Biochemist: The target is ribosomal protein L35Ae from Parabasalia: MTEQTKLFVPATFVSFRRSKRIIKPNQALLEIQGVVSKEEAQFYAGKKVASVWKSDKHEIINWGVITQPHGNSGVVRAKFEKNLPPQMLGKQVRVMLYPSTI

The starting design is a 76-residue minibinder: MSEEELSDALIDIVFDALMRAFRQGIESQDIIVEMAMRVARRRAGGSSSFMAYNRRRIRQLVRRAFRKLFYGEDDQ

In silico complex, binder last:
Amino acid sequence: MTEQTKLFVPATFVSFRRSKRIIKPNQALLEIQGVVSKEEAQFYAGKKVASVWKSDKHEIINWGVITQPHGNSGVVRAKFEKNLPPQMLGKQVRVMLYPSTI
Amino acid sequence: MSEEELSDALIDIVFDALMRAFRQGIESQDIIVEMAMRVARRRAGGSSSFMAYNRRRIRQLVRRAFRKLFYGEDDQ
């Protein structure tokens, strides 16, 4: 078997999570490409996500995990090791389709 | 509208303006305040003194959000 490329699905960082009066910058809301319902979003709970941040000299990867669906329209909540910078809003992150446990 | 309901509405308006602006690559606090003021004026019916008060409140909310989102400050 040939192993060439890790599989991922792009997701868009659409907002920070908030409660009524509090922004929660440690939790990101993601729209995963092609996911439009809560049932579909549930499949992704536990999947790893990667935010790749390029500098002039190297790439920095900020890992996170999808925790749970958010609402009924396919949005998910994710926590990253470092908070996503606001400059990433509207940008894509990579949802890893494996590994892990089948 | 009660003072509490207005305050909650302004917080919602400011949060949405921040998210829209950042998606567009806008990081100017002054521009974001203007974006929020357009929505606030539509909701509030538009007296000048009321809008001046809301502009000041909106600017404060934007400044606090910038400290939290860019600098990790959690002042409560």

Where do they meet?

Structural biologist: Binder helices 1 and 3 face a target strand, Val14 to Phe16, the basic loop after it, Arg18 to Pro25, and a patch from Pro86 to Gly90. All structures and binding changes here come from a model's predictions, not from measurements.

Biochemist: In the first round, the swap L69M would impair recognition of the target. True?

Structural biologist: True, as predicted. Leu69, on binder helix 3, rests against target Phe16. Flexible methionine may fit less snugly, but the variant has no reliable pose to inspect.

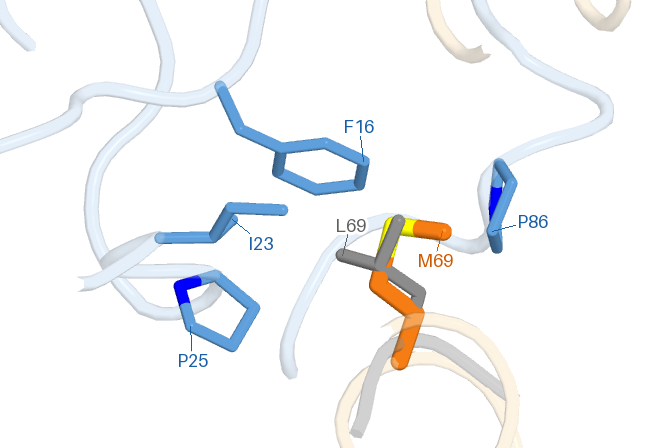
L69M, with the old side chain gray, the new one orange, and target Phe16, Ile23, Pro25 and Pro86 blue. These views use one predicted model apiece and draw its polar contacts as dashes; a bond that most other predictions lack is treated as absent in the text.

Biochemist: What does L69F do to binding strength?

Structural biologist: Predicted strength decreases. Again the binder cannot be placed with confidence. Both replacements are hydrophobic, so leucine's shape probably matters beside target Phe16.

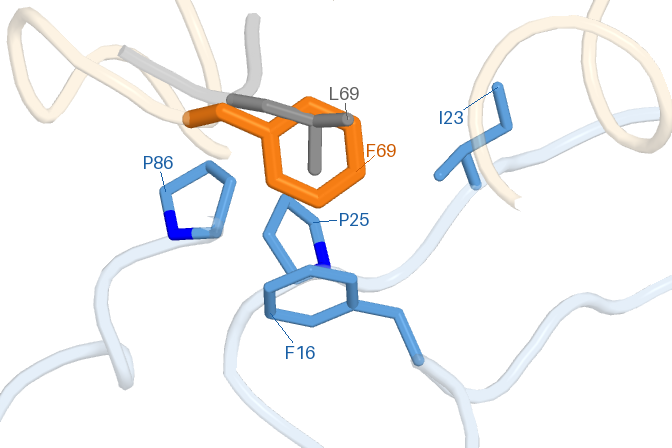
L69F beside target Phe16, Ile23, Pro25 and Pro86.

Biochemist: Is M19E+K68V a weaker or stronger partner?

Structural biologist: Weaker, the model suggests. Binder Met19, on helix 1, contacts target Ser15, Phe16 and Leu89. Binder Lys68, on helix 3, touches target Ile23 and Pro25 and hydrogen-bonds to the Ile23 backbone. The new pose is uncertain, and this round cannot separate the swaps. The start remains our reference, the best design so far.

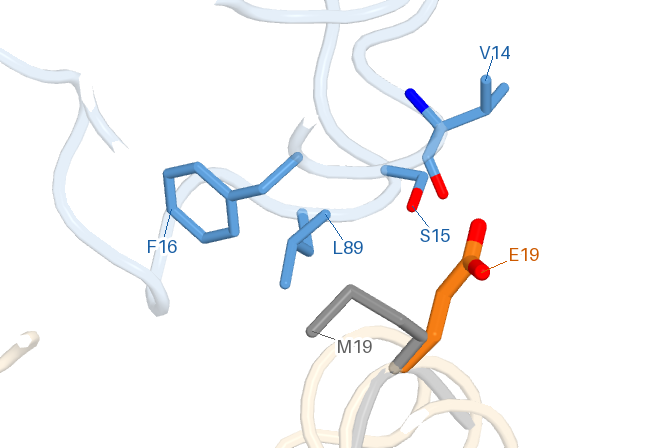
M19E laid onto the earlier pose, with target Val14, Ser15, Phe16 and Leu89.

Biochemist: Tighter or looser after E27Y?

Structural biologist: Tighter, by prediction, so it becomes the reference. Glu27, in a binder loop, touches and hydrogen-bonds to target Gln87. Tyrosine loses the bond but keeps the packing, perhaps offering the glutamine a broader surface.

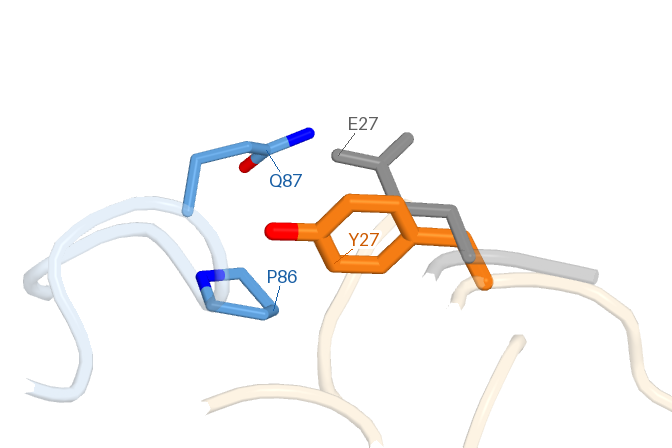
E27Y beside target Pro86 and Gln87.

Biochemist: Would you expect M19E alone to destabilise that complex?

Structural biologist: Yes, the predicted loss is large, and no dependable pose emerges. Putting a charge where methionine meets target Phe16 and Leu89 is probably costly.

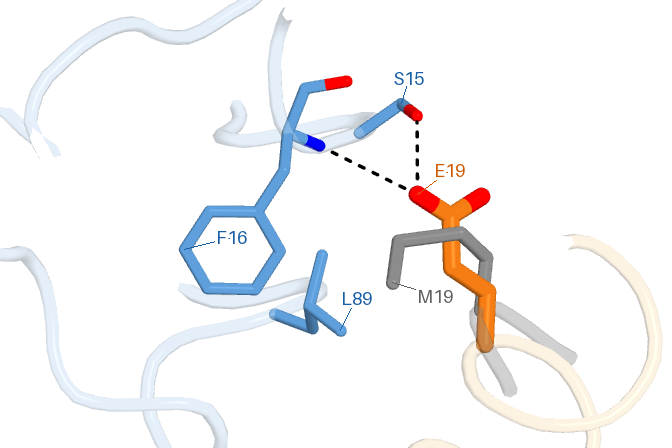
M19E beside target Ser15, Phe16 and Leu89.

Biochemist: I11F would impair recognition. True?

Structural biologist: Not true; modelled recognition improves greatly. On binder helix 1, Ile11 contacts only target Arg21, whereas phenylalanine reaches Arg18, Lys20, Arg21, Ile22 and Ile23. The long carbon stems of those basic residues plausibly suit an aromatic ring. Binder Asp8 also gains packing against target Lys20. I11F joins E27Y in the reference.

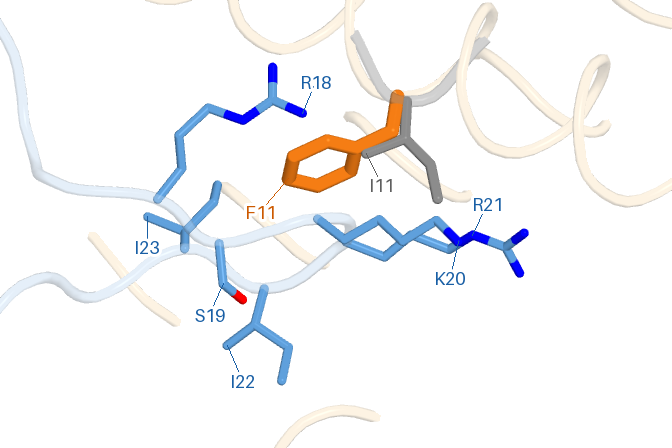
I11F beside the target loop from Arg18 to Ile23.

Biochemist: With Phe11 in the binder, how does M19E affect binding strength?

Structural biologist: Computed strength again falls steeply. This time there is a pose: glutamate touches target Ser15 and Leu89 and hydrogen-bonds to Ser15 and the Phe16 backbone, but loses methionine's packing against Phe16. The bonds apparently cannot repay the cost of stripping water from a charge.

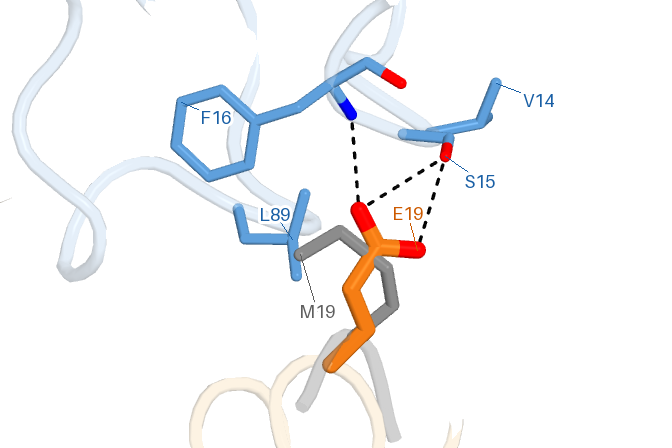
M19E with target Val14, Ser15, Phe16 and Leu89.

Biochemist: Does F11L+M19L make a weaker or stronger partner?

Structural biologist: Much weaker, in the prediction. Of the ring's contacts, binder Leu11 keeps only target Arg21, while binder Leu19 holds target Ser15 and Leu89 but loses Phe16. Binder Asp8 and Leu69 also stop packing against target Lys20 and Ile23, respectively. Either swap could be responsible, but hydrophobicity alone seems insufficient.

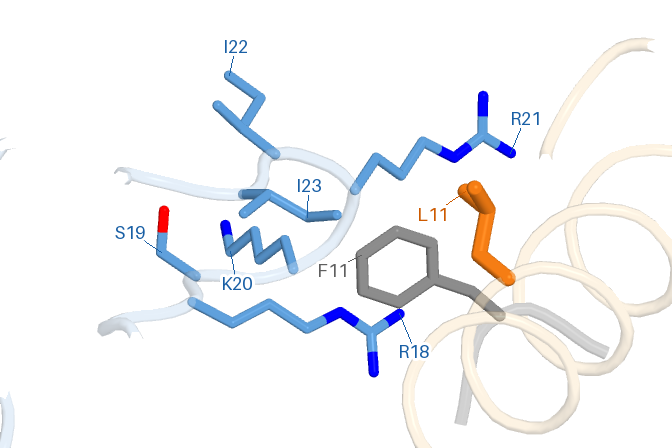
F11L beside target Arg18 through Ile23.

Biochemist: Tighter or looser with F15Q?

Structural biologist: Far looser, as modelled. Phe15, on binder helix 1, lies against target Arg18 and Ile23. The variant has no trustworthy pose, but polar glutamine presumably cannot replace the ring's packing.

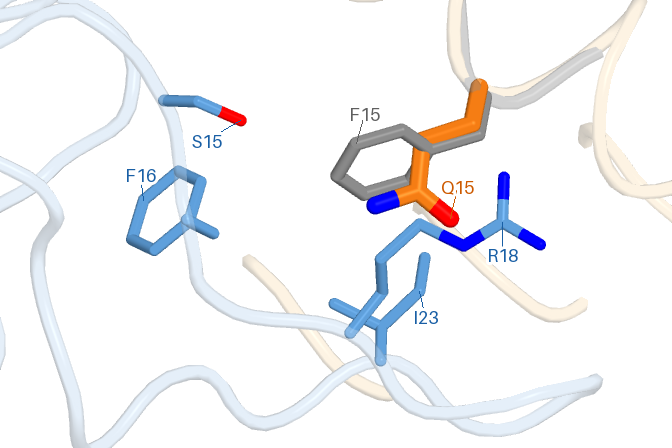
F15Q laid onto the earlier pose, with target Ser15, Phe16, Arg18 and Ile23.

Biochemist: Would S7E destabilise the complex?

Structural biologist: No, predicted stability stays about the same. Ser7, on binder helix 1, grazes target Arg21. Glutamate packs against that arginine, and binder Glu4 gains a salt bridge to it. These additions bring no clear benefit, so the reference stands.

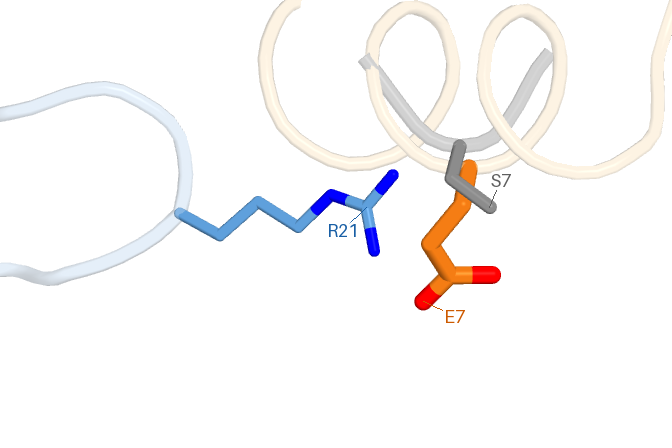
S7E beside target Arg21.

Biochemist: D8P+A65M would impair recognition. True?

Structural biologist: True, and severely, the model says. Binder Asp8 forms salt bridges with target Lys20 and Arg21; proline makes only a backbone hydrogen bond to Arg21 and may distort helix 1. On helix 3, binder Met65 packs against target Ile23, which alanine only brushed, but binder Lys68 loses its bond to that residue. Binder Phe11 also loses target Lys20. I suspect the proline, though it isn't isolated.

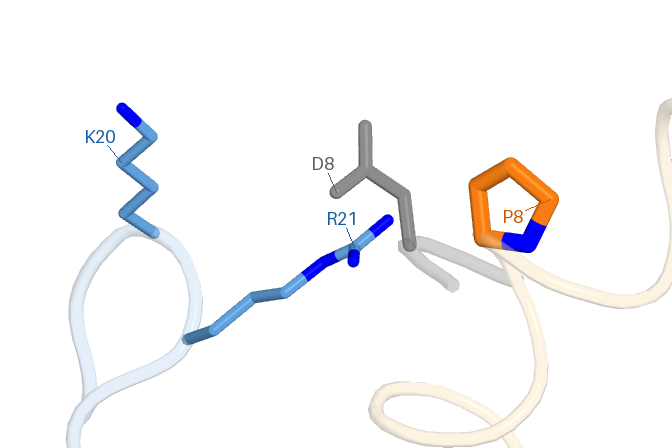
D8P beside target Lys20 and Arg21.

Biochemist: What is the impact of L18Y+F70Q?

Structural biologist: Predicted binding strength drops sharply. Binder position 18 trades a glancing contact with target Ile23 for one with Pro86. On helix 3, binder Phe70 sits against target Pro86, whereas glutamine merely skims Pro86 and Gln87. Aromatic rings pair well with proline, so that loss may matter, though the tyrosine could also disturb the binder's fold.

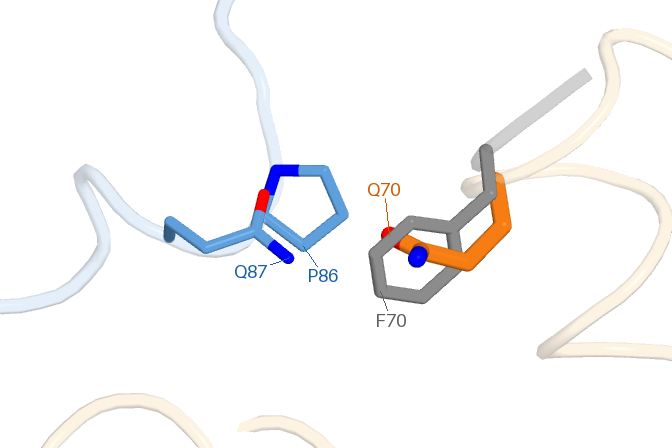
F70Q beside target Pro86 and Gln87.

Biochemist: Is S7E+N54V a weaker or stronger partner?

Structural biologist: Apparently neither, by prediction. Binder Glu4 again gains a salt bridge to target Arg21, which Glu7 here only grazes, as serine did. Binder position 54, on helix 3, has no lasting target contact either way. Neither swap is kept.

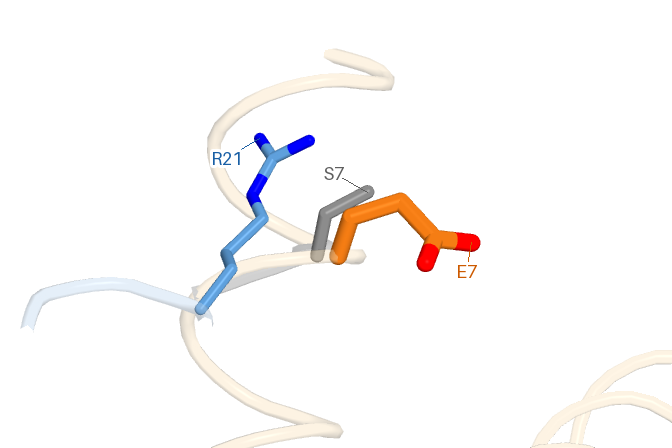
S7E with target Arg21.

Biochemist: Tighter or looser after D8E?

Structural biologist: Neither, really, in the model, so the reference stays. The longer side chain touches target Lys20 and Arg21 without aspartate's salt bridges, and binder Glu4 loses its backbone hydrogen bond to Arg21. Those bridges therefore look dispensable.

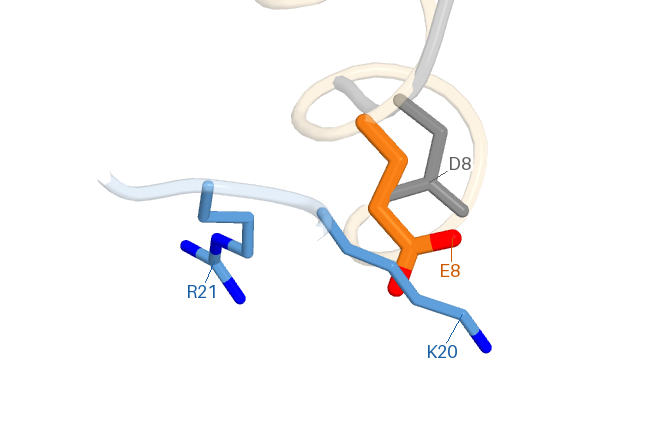
D8E beside target Lys20 and Arg21.

Biochemist: Would you expect A44F+K68V to destabilise the complex?

Structural biologist: No, it is predicted to be stabilised, and both swaps enter the reference. Binder Val68 keeps target Pro25 but gives up lysine's contacts with Ile23. Asp75, in the binder's tail, now hydrogen-bonds to the target's Ile23 backbone and touches Ile22, perhaps because valine leaves room. Binder position 44, on helix 2, makes no steady target contact before or after, but could act through the fold, so neither swap gets sole credit.

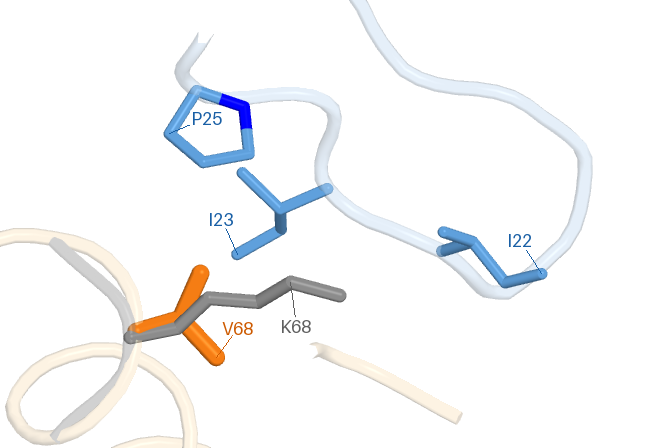
K68V beside target Ile22, Ile23 and Pro25.

Biochemist: S7T+L69A would impair recognition. True?

Structural biologist: True, computed recognition suffers. Binder Thr7 makes fuller contact with target Arg21 than serine did. But binder Leu69 spans target Phe16, Ile23 and Pro25, while alanine scarcely reaches Phe16 and Pro86. Binder Phe11 loses target Ile23, and binder Asp75 loses both new contacts. Shrinking the leucine is the likelier cause, given the earlier rounds there.

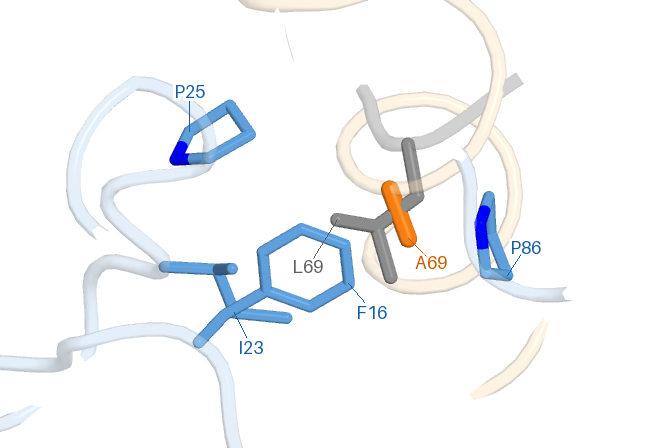
L69A beside target Phe16, Ile23, Pro25 and Pro86.

Biochemist: Which design ranks best overall?

Structural biologist: I11F+E27Y+A44F+K68V, predicted to bind far better than the start: MSEEELSDALFDIVFDALMRAFRQGIYSQDIIVEMAMRVARRRFGGSSSFMAYNRRRIRQLVRRAFRVLFYGEDDQ

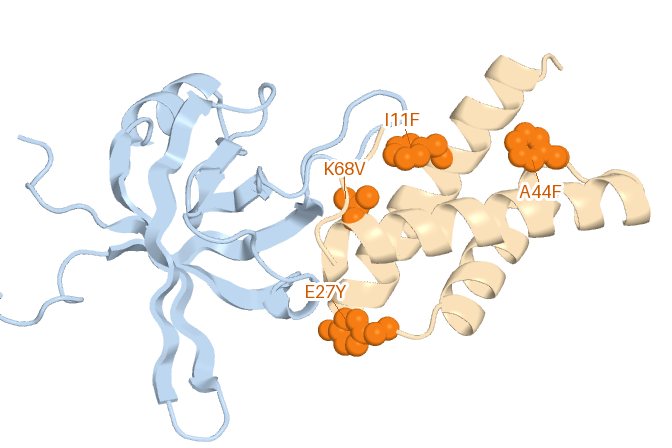
The final complex, with the target pale blue, the binder pale orange and side chains that differ from the start as orange spheres.

Biochemist: So what does this target want from a binder?

Structural biologist: The predictions favor well-fitted aromatic and hydrophobic side chains. On binder helix 1, that means Phe11 and Phe15 against the target's basic loop, and Met19 against target Phe16 and Leu89. They also favor binder Tyr27 at target Gln87, Leu69 at target Phe16, probably Phe70 at target Pro86, and Val68 together with Phe44. Binder Asp12, Phe22 and Arg23 also make contacts, but no swap tests them.

They disfavor a charge at binder position 19, glutamine at 15, smaller aliphatic residues at 11, the replacements tried at 69, and probably proline at 8. Extra salt bridges near the start of helix 1 bring little predicted gain, even against so basic a loop.